# Fitting a nanobody to the active-site face of thioredoxin H5

The active-site face of thioredoxin H5 from Arabidopsis thaliana poses a mixed chemical problem. An exposed tryptophan and other nonpolar side chains lie among acidic and basic residues, so a binder must cover a greasy surface while accommodating the charges around it. Here a nanobody was edited round by round, each variant being made from and compared with the incumbent, the best design so far. All structures were predicted, and each effect came from comparing the modelled interfaces, with nothing measured.

Target sequence: AGEGEVIACHTLEVWNEKVKDANESKKLIVIDFTASWCPPCRFIAPVFAEMAKKFTNVVFFKIDVDELQAVAQEFKVEAMPTFVFMKEGNIIDRVVGAAKDEINEKLMKHGGLVASA

Starting nanobody: EVQLLESGGGLVQPGGSLRLSCAASGFTLIDYPMSWVRQAPGKGPEWVSGILRGTGLTYYARSVKGRFTISRDNSKNTLYLQMNSLRAEDTAVYYCARYDLPEGGDDDEEPLEYRGQGTLVTVSS

A model of the two together, with the target as the first chain:
Amino acid sequence: AGEGEVIACHTLEVWNEKVKDANESKKLIVIDFTASWCPPCRFIAPVFAEMAKKFTNVVFFKIDVDELQAVAQEFKVEAMPTFVFMKEGNIIDRVVGAAKDEINEKLMKHGGLVASA
Amino acid sequence: EVQLLESGGGLVQPGGSLRLSCAASGFTLIDYPMSWVRQAPGKGPEWVSGILRGTGLTYYARSVKGRFTISRDNSKNTLYLQMNSLRAEDTAVYYCARYDLPEGGDDDEEPLEYRGQGTLVTVSS
Repeated sequence: AGEGEVIACHTLEVWNEKVKDANESKKLIVIDFTASWCPPCRFIAPVFAEMAKKFTNVVFFKIDVDELQAVAQEFKVEAMPTFVFMKEGNIIDRVVGAAKDEINEKLMKHGGLVASA
Repeated sequence: EVQLLESGGGLVQPGGSLRLSCAASGFTLIDYPMSWVRQAPGKGPEWVSGILRGTGLTYYARSVKGRFTISRDNSKNTLYLQMNSLRAEDTAVYYCARYDLPEGGDDDEEPLEYRGQGTLVTVSS
């Protein structure tokens, strides 16, 4: 997976490696905390993927709360879906719910750049 | 045979509380992710809350977080939804649902959903 894709982390080892690299790059990170049994999570997932294609300077992650329960707890996720915005190891914002316009607003606010056609 | 039987609905005033129950048979609750889903008159289904298999970690829709609590009693194989601070907008038929997660970790495949007949909650003065 590279720029323009949502990085799905299925193991703690992969998550720890990828989030460390992303934080060291000083890029904005946005994490979609999701579950397959959560319909609004499924509804927003393709929208999130399209955002990844548009905001190529942002690292997009996807974490399934069933697979990585400890990570979801670390980020204090209590509602679904939840989108956590992070930069250089610090949580700087979050969006609770499948709120496309709020997610886009936060991407723009925190320095996301839309790729030109 | 998988069966889910919701009960506990009724008429309640705004600000009131109600506890819904979902008796499960044909499977063991702890082995599956479970949810409450509601459908208001004239609207599509809306996911309300979920509880993970095994650990029992709970998650909520934004609209109900802080007001509703999902729980289960494994000895009775029963799922619960405690609803507090009820509002007119909470009026809906409430269903409990079981999800069969796809084998092999295929993130693109939708889980199979089983739900009960529902129980009506009306929040009105």

Residues are numbered sequentially along each chain, not by an antibody scheme.

## Round 1: Y59->D

Binder Y59, in CDR2, lay against target W37, V65, V77, E78 and M80. With aspartate there, predicted affinity fell. The variant could not be placed reliably, but it had probably lost a broad nonpolar contact while bringing a negative charge near target E78.

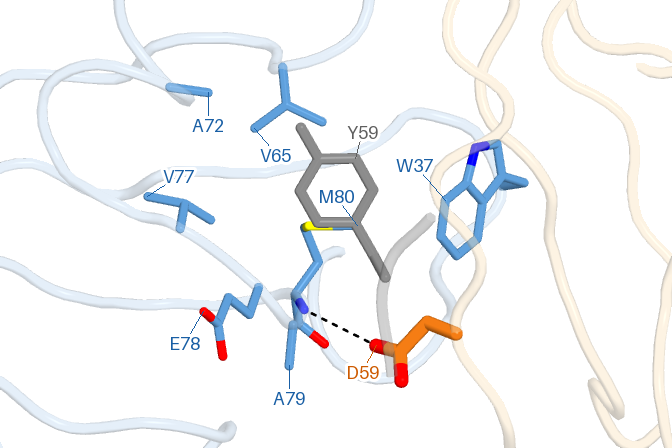
Y59->D near target W37, V65, E78 and M80, with the old side chain gray, the new one orange and target residues blue. Only one of the repeated predictions is pictured each time, with dashes for its possible hydrogen bonds; only those that persist from model to model count as bonds in the text.

## Round 2: P33->Y/D107->H

In CDR1, P33 touched target W37, while D107 in CDR3 sat near the like charge of target E67. The predicted effect of the pair was neutral, and the incumbent stayed. Y33 touched target W37 and hydrogen-bonded to target D66, H107 found no steady partner, and binder W47 lost contact with target P40. Gains and losses may have cancelled.

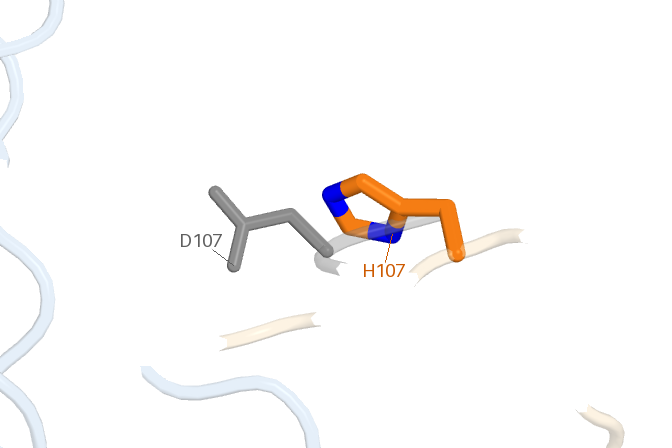
D107->H, with the old binder laid onto the new pose and no target residue close enough to draw.

## Round 3: L52->K

L52 in CDR2 rested on target W37, V65 and Q69. Lysine was computed to be unfavorable. No dependable pose emerged, though partly burying a charge beside the tryptophan would plausibly be costly.

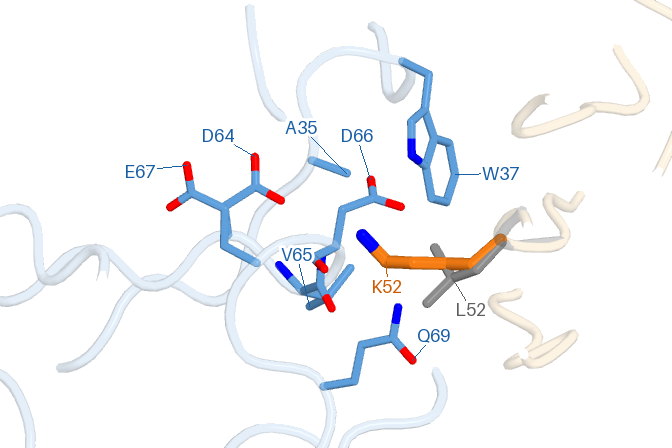
L52->K, laid onto the earlier design's pose, near target W37, V65, D66 and Q69.

## Round 4: T58->I

T58 in CDR2 only grazed target E78. Predicted affinity fell with isoleucine, and the binding geometry became uncertain. So marginal a contact did not explain the loss.

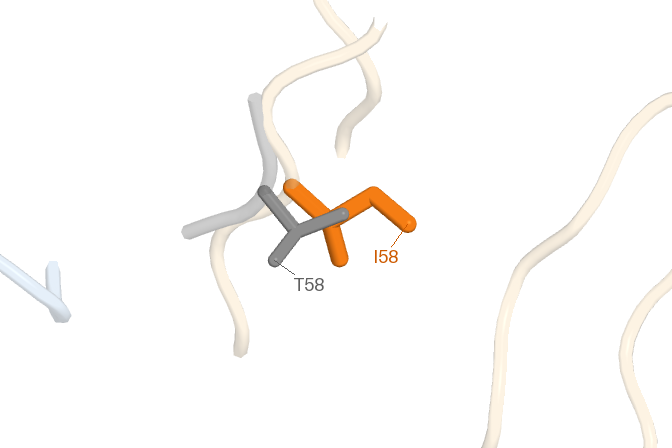
T58->I, with no target residue near enough to be shown.

## Round 5: Y59->G

This edit removed the binder ring that reached from target W37 to M80. The predicted effect was negative, with no trustworthy pose. Since glycine and aspartate both lost ground, the missing aromatic surface was the simplest shared explanation.

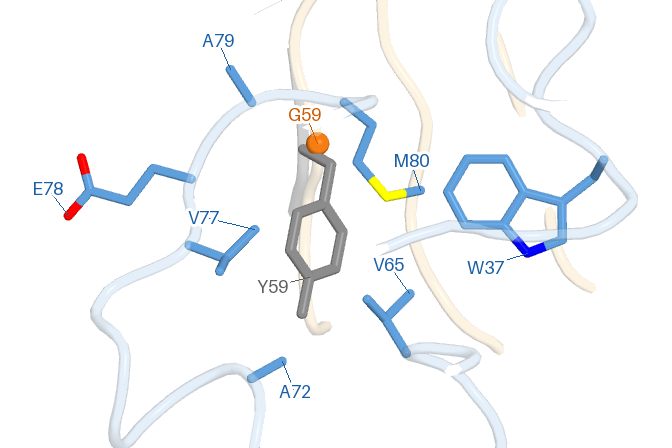
Y59->G, laid onto the earlier design's pose, among target W37, V65, V77, E78 and M80.

## Round 6: L57->I/G105->L

L57 in CDR2 touched target Q69, and G105 in CDR3 had no regular partner. Predicted affinity rose, and the double variant became the incumbent. I57 met Q73, a turn further along the target helix, while L105 brushed target S36. A better fit on the helix or a less flexible CDR3 could have contributed, but neither edit was tested alone.

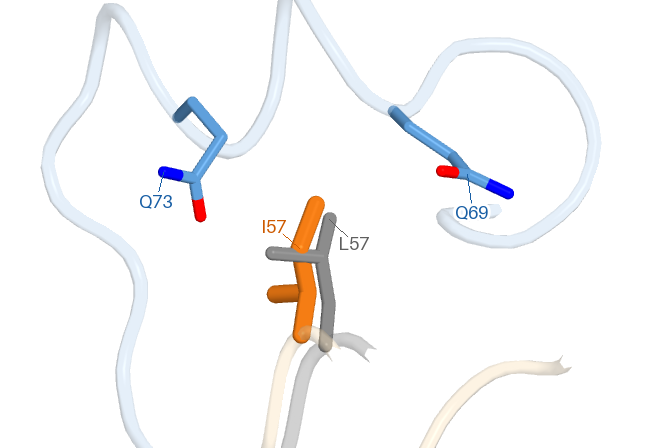
L57->I beside target Q69 and Q73.

## Round 7: L52->R

Arginine replaced the CDR2 leucine lying against target W37, V65 and Q69. Predicted affinity fell sharply. The new contacts could not be assigned, but, as with lysine, a long cation seemed ill suited to this largely nonpolar spot.

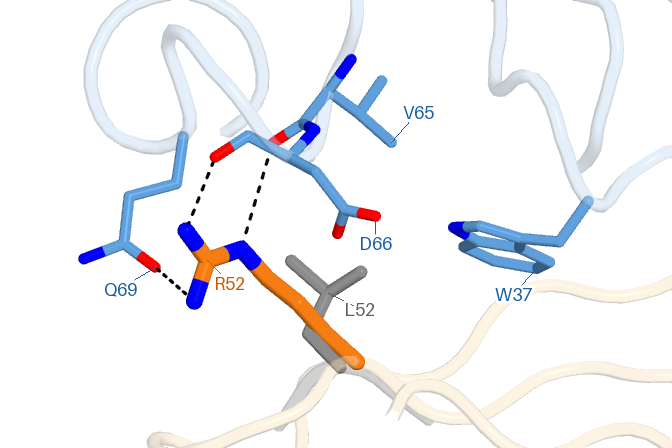
L52->R with target W37, V65, D66 and Q69.

## Round 8: P33->V

Binder P33, resting on target W37, became valine. The edit was computed to be favorable and was carried forward. V33 kept that contact, binder Y59 gained packing against the same tryptophan, and binder L52 lost touch with target V65. A small branched side chain may have let the loops settle better around the indole.

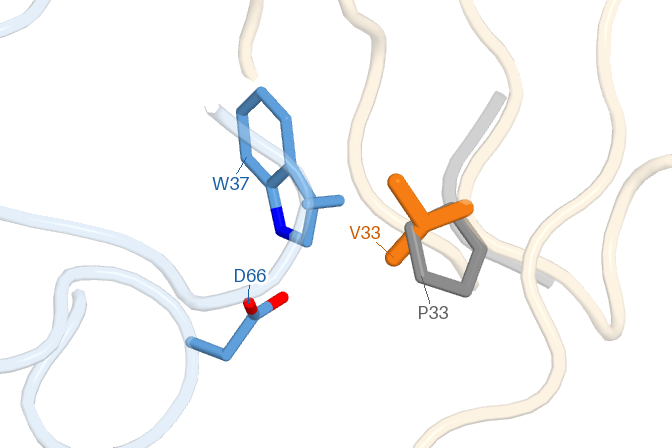
P33->V next to target W37 and D66.

## Round 9: V33->Y

The binder's new valine, in contact with target W37, was exchanged for tyrosine. The predicted effect was strongly negative, and no pose could be trusted. Tyrosine had been tolerated in round 2, but against a proline baseline and alongside different residues elsewhere, so room for its ring probably depended on the surrounding loops.

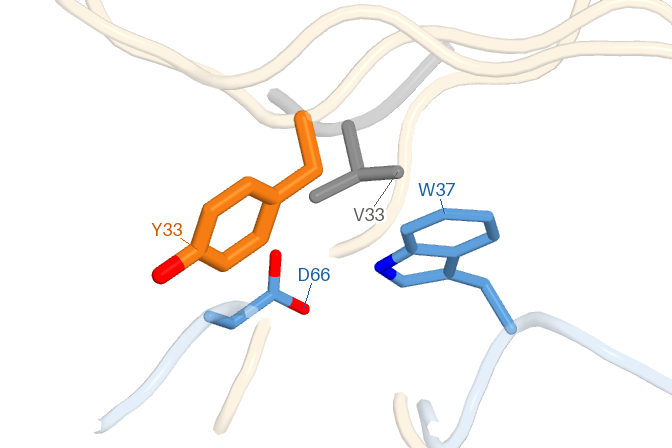
V33->Y next to target W37 and D66.

## Round 10: D107->P

In the incumbent, D107 of CDR3 now formed a salt bridge with target K62. Proline raised predicted affinity and was kept. It nestled against target T34, A35, K62 and D64, while binder D108 took over the salt bridge. The loop thus seemed to gain packing, and perhaps rigidity, without giving up the charge pair.

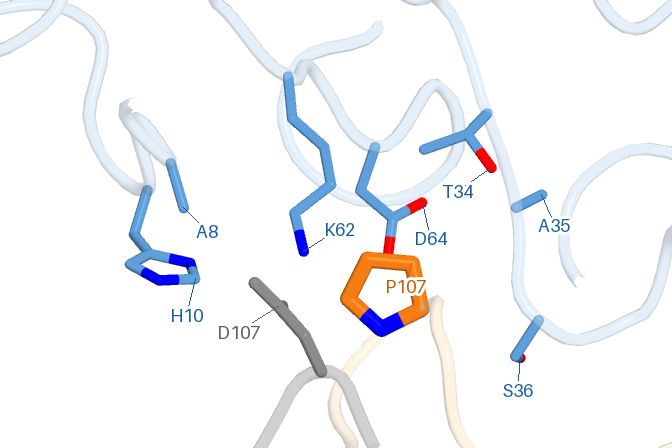
D107->P among target T34, A35, K62 and D64.

## Round 11: P107->R

Arginine took the place of the binder proline seated on target T34, A35, K62 and D64. Predicted affinity fell. R107 formed salt bridges with target D64 and D66 and touched E67, but the bridges from binder R53 to target D66 and from binder D106 to target K62 disappeared. The new ion pairs apparently just displaced old ones, at the cost of proline's close fit.

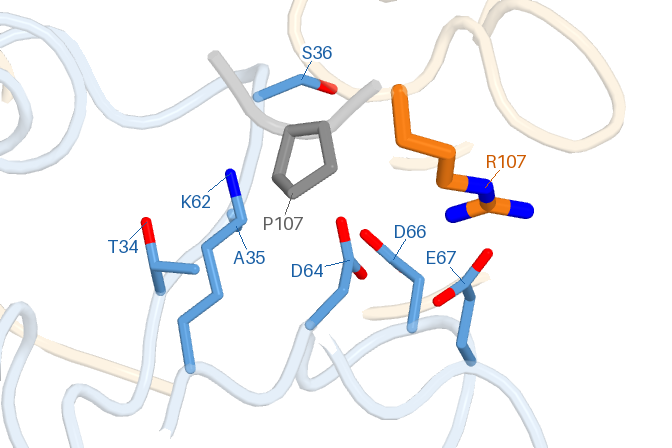
P107->R with target K62, D64, D66 and E67.

## Round 12: E110->W/P111->L

Further along CDR3, E110 leaned on target R42, and P111 on target S36 and W37. Together the edits were computed to be unfavorable. W110 reached target W37, L111 scarcely met target P39, and binder Y99 gained a hydrogen bond to target S36. However, binder L101, D106 and P107 lost their respective contacts with target W37, K62 and T34, suggesting a costly rearrangement of the loop that could not be pinned on either edit.

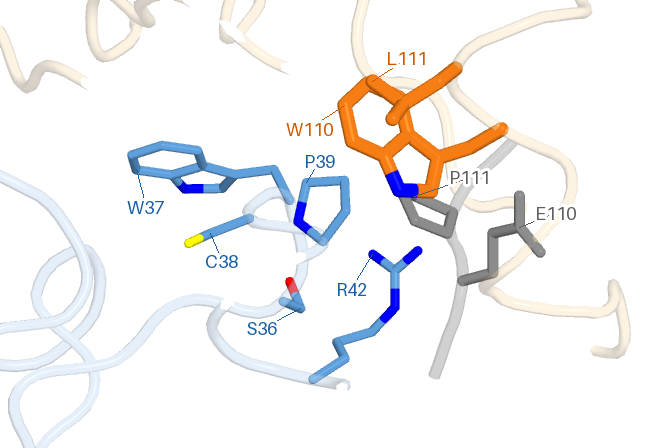
E110->W/P111->L, with the old binder laid onto the new pose, near target S36, W37, P39 and R42.

## Round 13: L101->E

L101 in CDR3 was among the side chains surrounding target W37. Glutamate had a negative predicted effect. It made no lasting contact with the target, presumably because a carboxylate prefers water to the face of an indole.

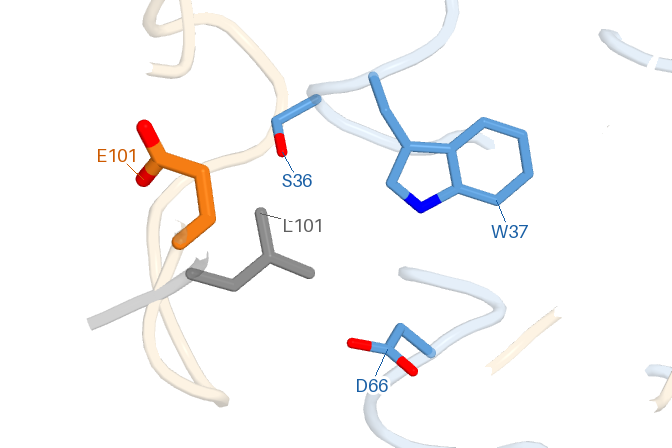
L101->E near target S36, W37 and D66.

## Round 14: D106->W

D106 in CDR3 was paired with target K62. On substitution with tryptophan, predicted affinity fell. The ring lay against target A8, H10 and K62, but the original salt bridge was gone, as was the one from binder D108. The added surface apparently did not repay the loss of those charge pairs.

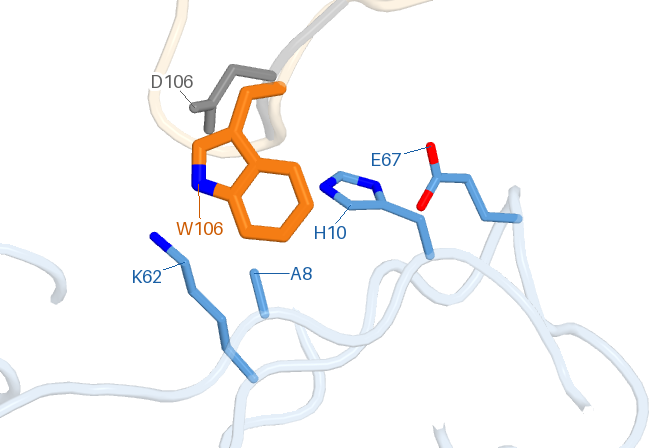
D106->W with target A8, H10, K62 and E67.

## Round 15: V33->E

This edit put an acid where binder V33 met target W37. It was computed to be highly unfavorable. E33 still touched the tryptophan but pressed close to target D66, which lost its salt bridge with binder R53 and its contact with binder L52. Repulsion between the carboxylates was the likely cause.

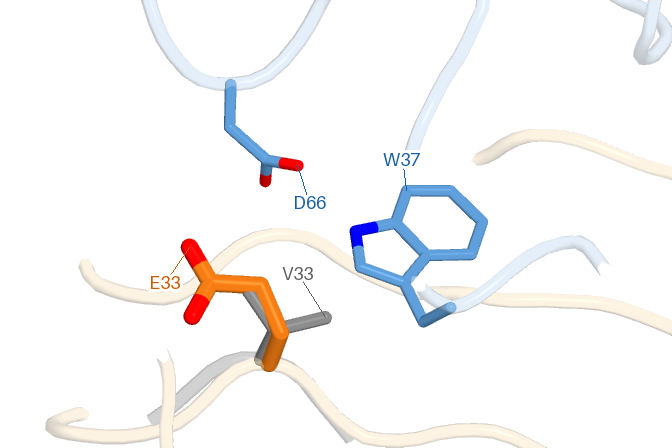
V33->E beside target W37 and D66.

## Round 16: G50->R/T58->A

Both CDR2 residues made only glancing contacts, G50 with target W37 and T58 with target E78. Predicted affinity fell steeply, and the complex could not be modelled with confidence. Arginine may have had no room beside the tryptophan, but round 4 had shown position 58 to be sensitive too, so either edit could have mattered.

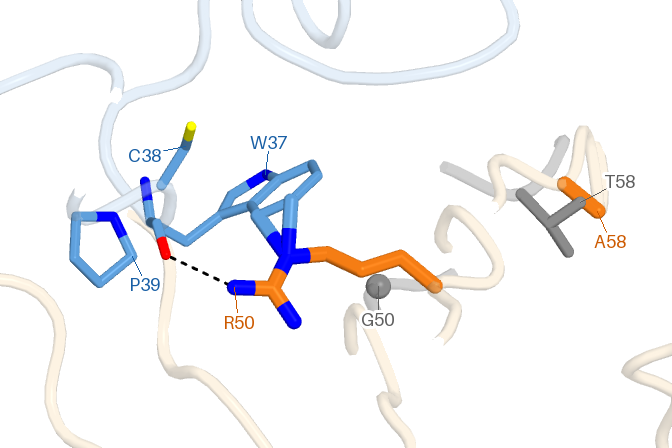
G50->R/T58->A with target W37, C38 and P39.

## Round 17: L52->N/I57->L

By now binder L52 touched target W37, D66 and Q69, and binder I57 touched target Q69 and Q73. The predicted effect of changing both was negative. N52 hydrogen-bonded to the backbone of target V65 and still met Q69 but no longer reached W37, while L57 kept both helix contacts. Lost cover on the tryptophan was a plausible reason, although the edits were not separated.

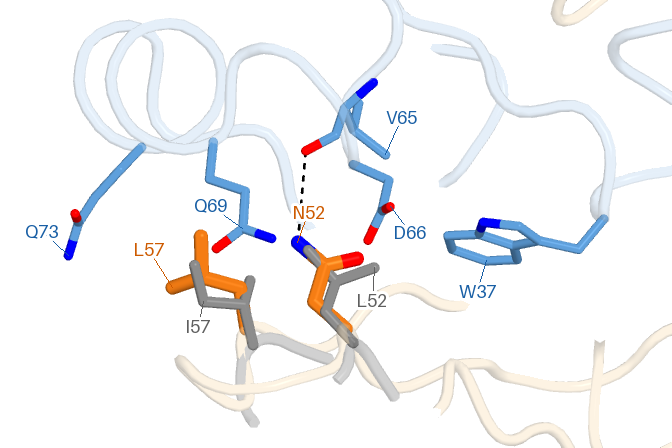
L52->N/I57->L near target W37, V65, Q69 and Q73.

## The final design

The best design was the incumbent from round 10, carrying P33->V/L57->I/G105->L/D107->P. Its predicted affinity was far above that of the start, and its interface was modelled with moderate confidence.

Final sequence: EVQLLESGGGLVQPGGSLRLSCAASGFTLIDYVMSWVRQAPGKGPEWVSGILRGTGITYYARSVKGRFTISRDNSKNTLYLQMNSLRAEDTAVYYCARYDLPEGLDPDEEPLEYRGQGTLVTVSS

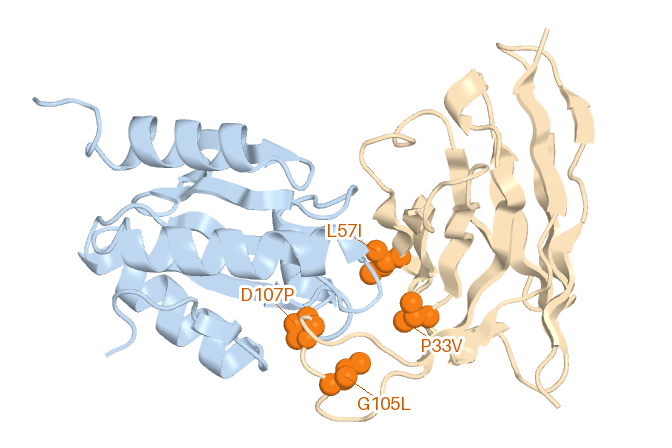
The whole final complex, with the target pale blue, the binder pale orange and side chains that differ from the start as orange spheres.

## What this target wants

The predictions favored a nonpolar collar around target W37, built from binder V33, W47, L52, Y59, Y99, L101 and P111. Among the residues tried, that meant a compact valine at 33, leucines at 52 and 101, and an aromatic ring at 59. Nearby they favored proline at binder position 107, flanked by acids that paired with target K62. Binder I57 and L105 were supported only as a pair.

Polar contacts completed the modelled interface, although these positions were never varied. Binder R53 paired with target D66, and T55 hydrogen-bonded to target Q69. In the framework, Y60 made backbone hydrogen bonds with target E78 and M80, while R62 and K65 formed salt bridges with target E102 and E78, respectively.

The predictions argued against charges in the collar, especially an acid facing target D66 or an arginine at binder position 52. They also disfavored the tested replacements of binder T58, and bulky CDR3 residues that won new contacts by displacing existing ones.